Interviewer: A lone cysteine sits in the helical site on our target, chorismate mutase from Pseudomonadota.

The target sequence is: MERLNATRELEKFRVTIDNLDAALIHLLAERFRCTDAVGELKAKSGLPPKDEGREARQFARARDLATASNADPAVVENILKAVIHEVVKKHERIAAENLSR

The starting minibinder, 83 residues long, is: SNAEHVRRFRRIMGQAAARKAEFQGEAAEAEGLIKEAHDAGDAALEQAHMEELIQTIEDYLDHLDEKMEQLMELLADVLEAMQ

Here is the predicted structure of the unmutated complex.
Amino acid sequence: MERLNATRELEKFRVTIDNLDAALIHLLAERFRCTDAVGELKAKSGLPPKDEGREARQFARARDLATASNADPAVVENILKAVIHEVVKKHERIAAENLSR
Amino acid sequence: SNAEHVRRFRRIMGQAAARKAEFQGEAAEAEGLIKEAHDAGDAALEQAHMEELIQTIEDYLDHLDEKMEQLMELLADVLEAMQ
């Protein structure tokens, strides 16, 4: 009875983790769709792909989250840097493609 | 408890869904204004509306980042509770 109850409780946690993982992936995919839209608009508007002010605010928020959640701030910051880098690279490709049109 | 974790999860996702609906309306309105300015040949107004839409999308991106952060905090709490 006690071992069976513990097993069922672990399964509930695992389902919750699976749902959290799926939600995170869903929001990340939506994030990329939105950054793609921004990249297209910046290219049409002649705005630069990189926004250093926004980038700095994103890094500040990531550091605050890492501290509050006991996550290693360096790991969180490195992940955010990689995401921002890929977005900027895509915006630069979009801008280059629009100039060649 | 796991029930409390599930309630937090649902609250975060409910807030995300409501904000998405709000964003979709804001974006549709801004896109309509861009098209109107373009069709009128008003390049300065078209540019202004495009910059407004960029800001609208970036405000939504900040919300997405906030909800992802809250989901990551909840995930950490769930993992800790399993130990």
């Amino acid at each position: 009875m006690e071992r069976l109850n513990a097993t069922r409780e672990l399964e509930k946690f695992r389902v919750t983790i699976d749902n959290l993982d799926a939600a995170l992936i869903h929001l990340l995919a939506e994030r990329f769709r939105c950054t793609d839209a921004v990249g297209e608009l910046k290219a049409k508007s002649g705005l630069p792909p990189k926004d250093e002010g926004r980038e700095a605010r994103q890094f500040a928020r990531a550091r605050d989250l890492a501290t509050a959640s006991n996550a290693d701030p360096a790991v969180v910051e490195n992940i955010l840097k990689a995401v921002i880098h890929e977005v900027v690279k895509k915006h630069e490709r979009i801008a280059a493609e629009n100039l060649s049109r | 408890s796991n029930a409390e974790h599930v309630r937090r999860f649902r609250r975060i996702m409910g807030q995300a869904a409501a904000r998405k609906a709000e964003f979709q309306g804001e974006a549709a309105e801004a896109e309509g204004l861009i098209k109107e300015a373009h069709d009128a040949g008003d390049a300065a107004l078209e540019q202004a509306h495009m910059e407004e839409l960029i800001q609208t999308i970036e405000d939504y991106l900040d919300h997405l980042d906030e909800k992802m952060e809250q989901l990551m905090e909840l995930l950490a709490d769930v993992l800790e509770a399993m130990q």

Designer: Every structure and binding effect here is a computed estimate, untested by experiment.

Interviewer: Binder Tyr60 rests against target Glu30 and Cys34, hydrogen-bonding to the former. Is p.Tyr60Val a help, a hindrance, or neither?

Designer: Neither, as predicted, so the start remains the parent, our best design so far. Valine only grazes Cys34, while binder Met13 gains target Leu27. The hydrogen bond seems dispensable.

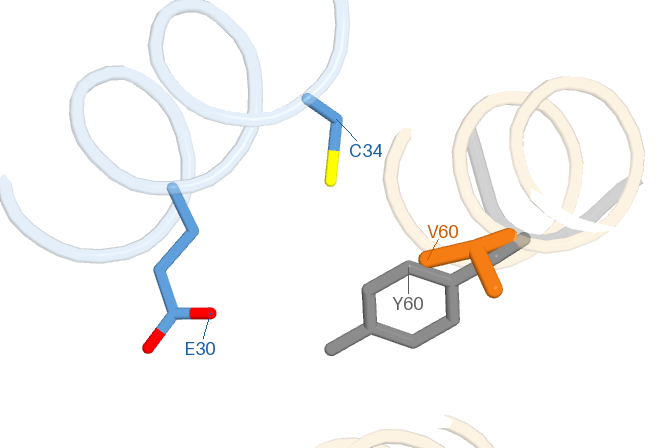
Mutation p.Tyr60Val, with the old side chain gray, the new one orange, and target Glu30 and Cys34 blue. Here and below, any dashes link polar atoms that lie close in one sampled model; only those that persist from model to model count as bonds in the text.

Interviewer: Binder Leu61 touches target Arg31, Cys34 and Thr35. What does p.Leu61Trp do to the interaction?

Designer: Nothing notable; the modeled interaction holds. Tryptophan trades Cys34 for target Val38, Arg54 and Gln58, and binder Met50 reaches target Lys44. Wider coverage apparently adds little.

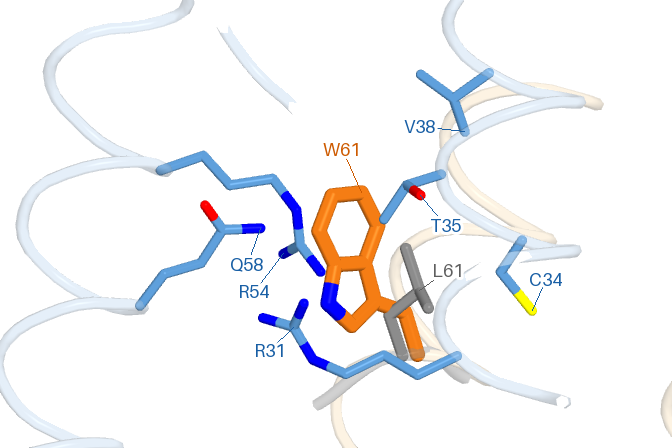
Mutation p.Leu61Trp with target Arg31, Cys34, Thr35, Val38, Arg54 and Gln58.

Interviewer: In the binder's first helix, Asn2 meets target Lys12 and Phe13 and hydrogen-bonds to Thr16. Is p.Asn2Ile neutral?

Designer: Yes, it's predicted to be. Isoleucine touches all three, perhaps making up for the lost bond through packing.

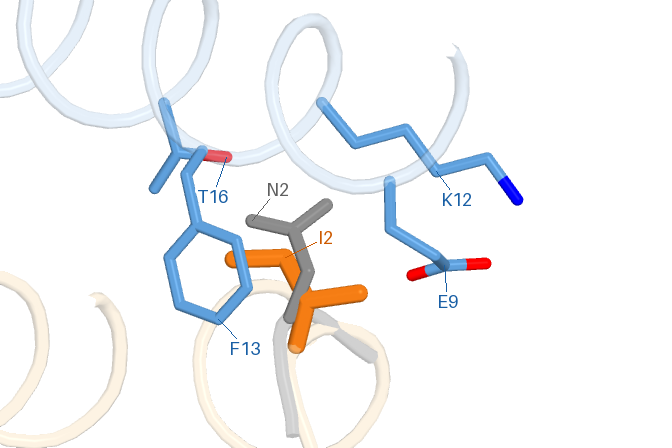
Mutation p.Asn2Ile with target Glu9, Lys12, Phe13 and Thr16.

Interviewer: Back to binder Leu61, against target Arg31, Cys34 and Thr35. Tighter or looser after p.Leu61Gln?

Designer: Neither, in the prediction. Glutamine keeps the first two contacts and hydrogen-bonds to target Thr35 and Arg54, which may only repay the cost of taking its amide out of water.

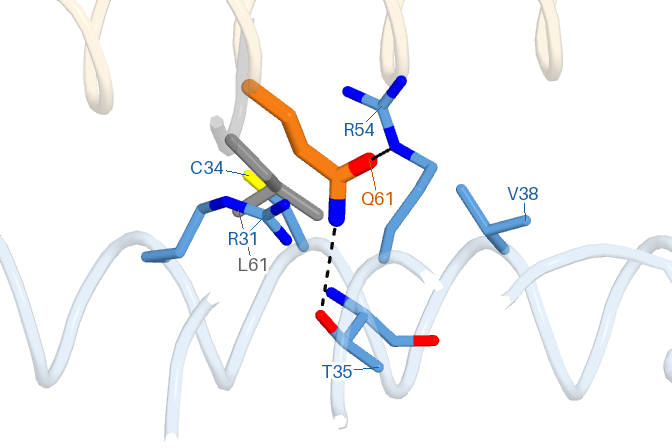
Mutation p.Leu61Gln with target Arg31, Cys34, Thr35, Val38 and Arg54.

Interviewer: In the binder's second helix, Ile57 touches target Cys34 and Val38, and Leu75 touches target Ile17 and Leu20. Is p.Ile57Lys with p.Leu75Arg a gain-of-binding variant?

Designer: Yes, it gains predicted binding and becomes the parent. Both positions keep their partners. Lysine adds target Ala37 and Leu41, while arginine forms a salt bridge with target Asp21 and a hydrogen bond to the backbone of Ala68. Binder Tyr60 loses target Cys34, and binder Met82 loses target Ile17. Long charged side chains may suit these spots because their stems can pack while their tips reach water or polar partners, but neither mutation can take the credit alone.

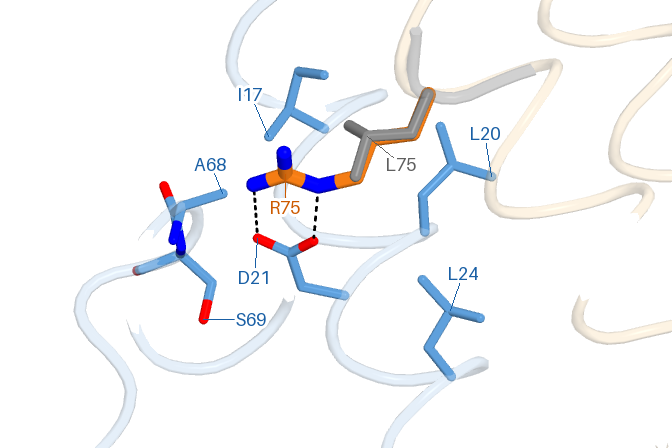
Mutation p.Leu75Arg, the old binder overlaid on the new pose, with target Ile17, Leu20, Asp21, Leu24, Ala68 and Ser69.

Interviewer: Binder Lys57 now spans target Cys34, Ala37, Val38 and Leu41, and binder Met72 meets target Leu24. What's the effect of p.Lys57Tyr with p.Met72Ile?

Designer: Neutral, as computed, so the parent stays. Both keep those partners, suggesting that other shapes can supply this packing. Binder Tyr60 regains Cys34, while binder Asp65 stops packing against target Arg31.

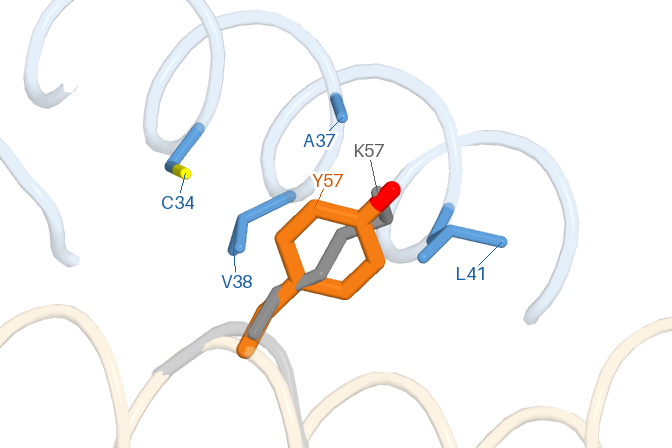
Mutation p.Lys57Tyr with target Cys34, Ala37, Val38 and Leu41.

Interviewer: Binder Leu71 nestles among target Leu20, Ala23 and Leu24. Your verdict on p.Leu71Phe: help or hindrance?

Designer: Neither is predicted. The ring adds target Leu27, but binder Met13 loses Ala23, possibly an even trade.

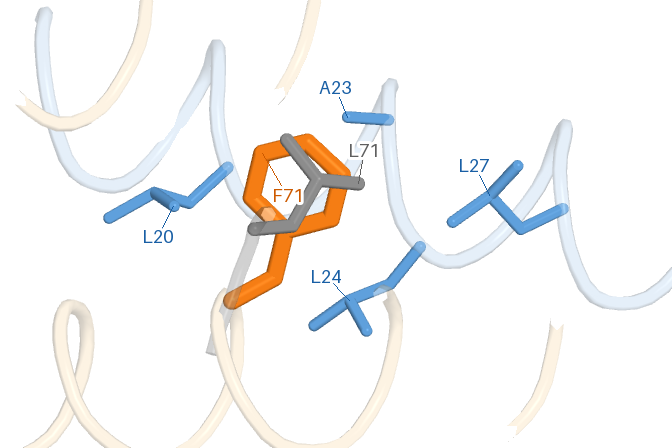
Mutation p.Leu71Phe with target Leu20, Ala23, Leu24 and Leu27.

Interviewer: Binder Leu79 leans on target Ile17. Say what p.Leu79Lys does to the interaction.

Designer: It's expected to hold steady. Lysine keeps that contact, probably through its hydrocarbon stem, and binder Met82 picks up target Arg14.

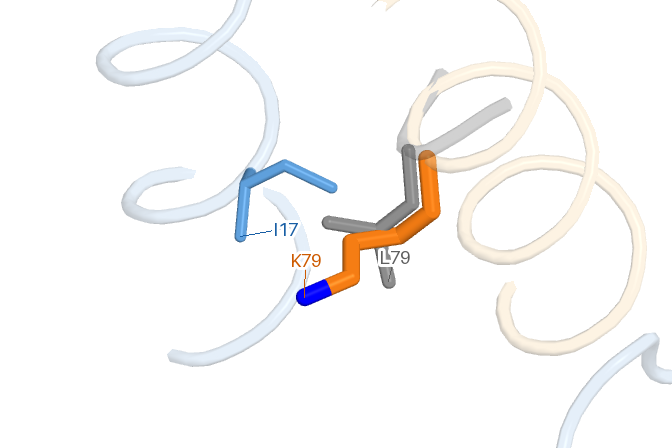
Mutation p.Leu79Lys, the old binder overlaid on the new pose, with target Ile17.

Interviewer: Binder Lys20 lies against target Glu30 in a salt bridge. Is p.Lys20Met a neutral change?

Designer: Yes, as modeled. Methionine keeps the contact without the charge, so that bridge probably contributes little.

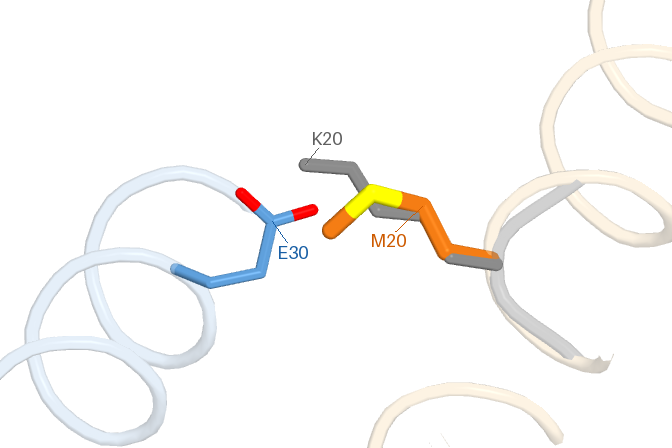
Mutation p.Lys20Met, the old binder overlaid on the new pose, with target Glu30.

Interviewer: Binder Glu73 has no lasting contact with the target. Tighter or looser binding after p.Glu73Gly?

Designer: Tighter, by prediction, and this becomes the parent. Glycine merely brushes target Ser69. Elsewhere, binder Glu58 gains packing and a salt bridge with target Arg54, and binder Glu66 pairs with target Arg61, though binder Asp65 loses its packing against target Arg31. Glycine usually destabilizes helices, and its own contact doesn't explain the gain. Removing the side chain may let the helix settle differently.

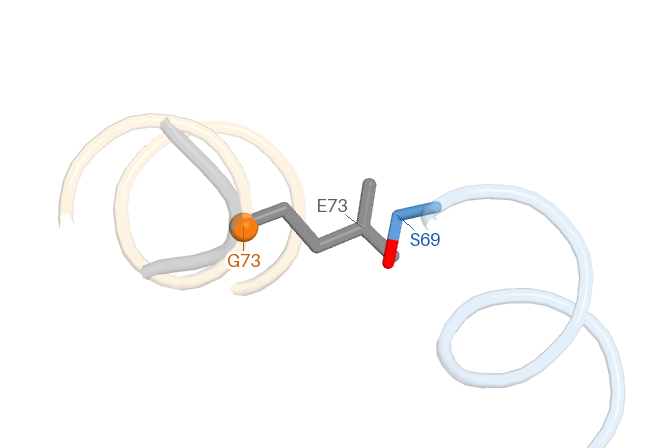
Mutation p.Glu73Gly, the old binder overlaid on the new pose, with target Ser69.

Interviewer: Near the binder's end, Met82 touches target Leu10 and Phe13. The effect of p.Met82Trp?

Designer: Neutral, in the model. Tryptophan adds target Arg14 and Ile17, but binder Asn2 loses Phe13, which may cancel any benefit.

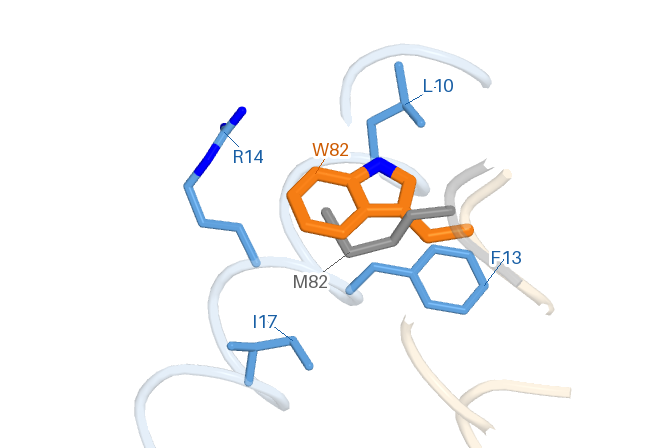
Mutation p.Met82Trp with target Leu10, Phe13, Arg14 and Ile17.

Interviewer: The parent's Asn2 still meets target Lys12 and Phe13 and bonds to Thr16. Does p.Asn2Met help or hinder?

Designer: Neither, going by the prediction. Like isoleucine, methionine touches all three without the hydrogen bond, so this position looks permissive.

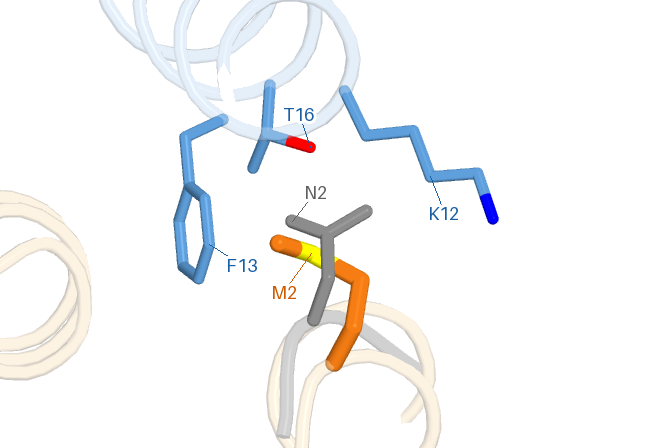
Mutation p.Asn2Met with target Lys12, Phe13 and Thr16.

Interviewer: Binder Glu69 now lies against target Ala62, Leu65 and Val76 and hydrogen-bonds to the backbone of Ala66. Should p.Glu69Ile count as a gain of binding?

Designer: Yes, a predicted gain, and it's carried forward. Isoleucine packs against all four, binder Met13 gains target Leu27, and binder Met72 gains target Ile79. This patch is nonpolar, so burying a carboxylate there probably costs more than the hydrogen bond returns.

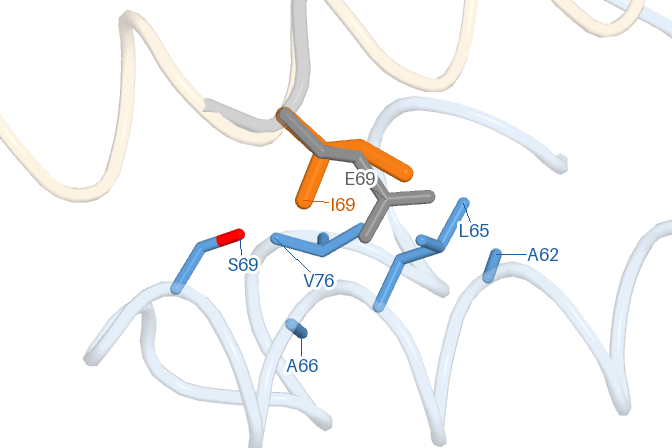
Mutation p.Glu69Ile with target Ala62, Leu65, Ala66, Ser69 and Val76.

Interviewer: Binder Leu53 touches target Leu41. What does p.Leu53Trp do to the interaction?

Designer: Nothing notable is predicted for this step. Tryptophan keeps Leu41 and binder Met50 joins it, but binder Lys57 loses target Ala37 and Leu41. The packing seems merely redistributed.

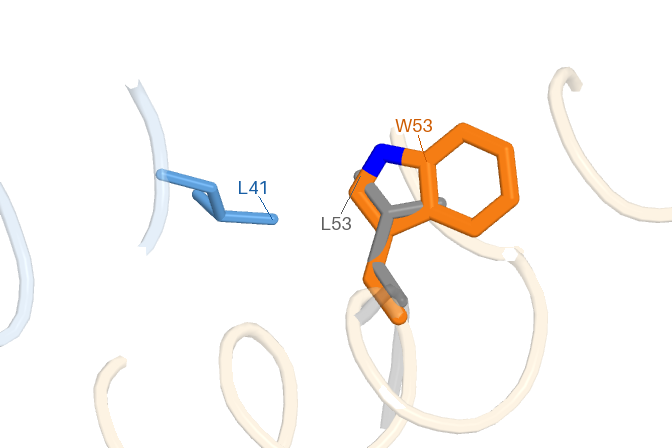
Mutation p.Leu53Trp with target Leu41.

Interviewer: Binder Tyr60 still touches and hydrogen-bonds to target Glu30. Is p.Tyr60Met neutral for binding?

Designer: Yes, as computed. Methionine makes no consistent target contact, again suggesting that little depends on this tyrosine.

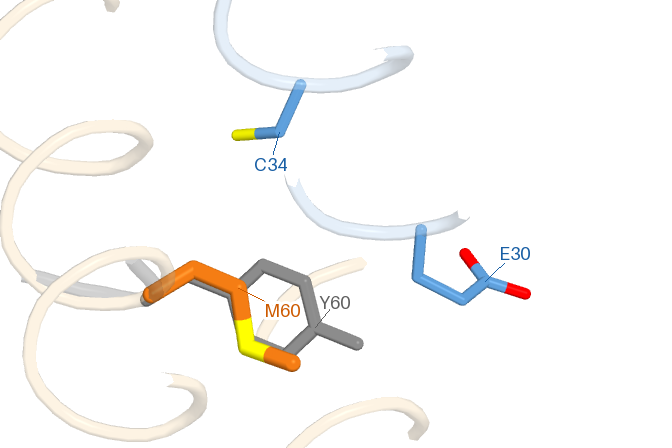
Mutation p.Tyr60Met with target Glu30 and Cys34.

Interviewer: And p.Tyr60Asp, replacing that same partner of target Glu30: tighter or looser?

Designer: Neither, in the prediction. Aspartate loses the bond and just skims target Cys34. It may be too short for repulsion from Glu30 to matter.

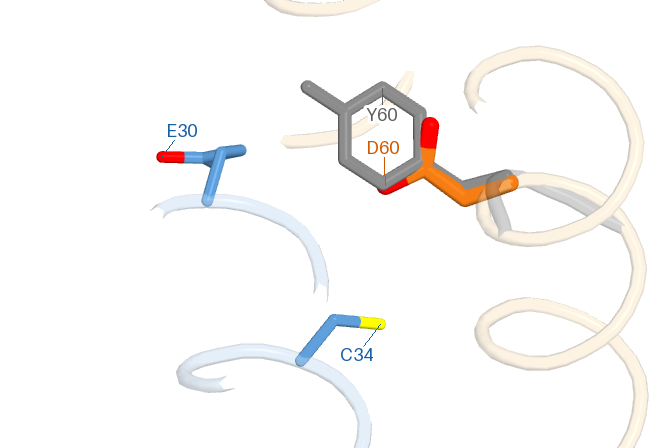
Mutation p.Tyr60Asp with target Glu30 and Cys34.

Interviewer: Which design comes out best overall?

Designer: The one carrying p.Ile57Lys, p.Leu75Arg, p.Glu73Gly and p.Glu69Ile. Its predicted binding ranks far above the start's, and its interface is modeled with confidence.

Its sequence is: SNAEHVRRFRRIMGQAAARKAEFQGEAAEAEGLIKEAHDAGDAALEQAHMEELIQTKEDYLDHLDEKMIQLMGLRADVLEAMQ

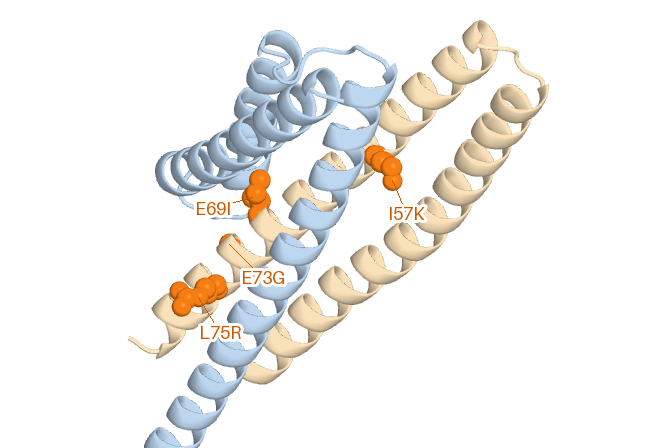
The whole final complex, with the target pale blue, the binder pale orange, and side chains that differ from the start as orange spheres.

Interviewer: So what does this target want from a binder?

Designer: The predictions favor a long nonpolar face edged with charges. Binder Phe9, Met13, Met68, Leu71, Met72 and Val78 cover the target's helix from Phe13 to Leu28, while binder Glu58, Asp62, Asp65 and Glu66 pair with the target's basic Arg31, Lys42, Arg54 and Arg61. Most of those positions are never varied here, so their importance is inferred from contacts.

On the binder, the predictions also favor a nonpolar side chain at 69, glycine over glutamate at 73, and Lys57 together with Arg75. Position 57 seems to need a side chain that packs from target Cys34 to Leu41, with or without a charge, while Arg75 both packs and reaches target Asp21.

They argue against glutamate at binder positions 69 and 73, and against counting on bulk alone, since larger aromatics at 53, 61, 71 and 82 bring no clear predicted gain. Positions 2, 20, 60 and 79 tolerate every replacement tried.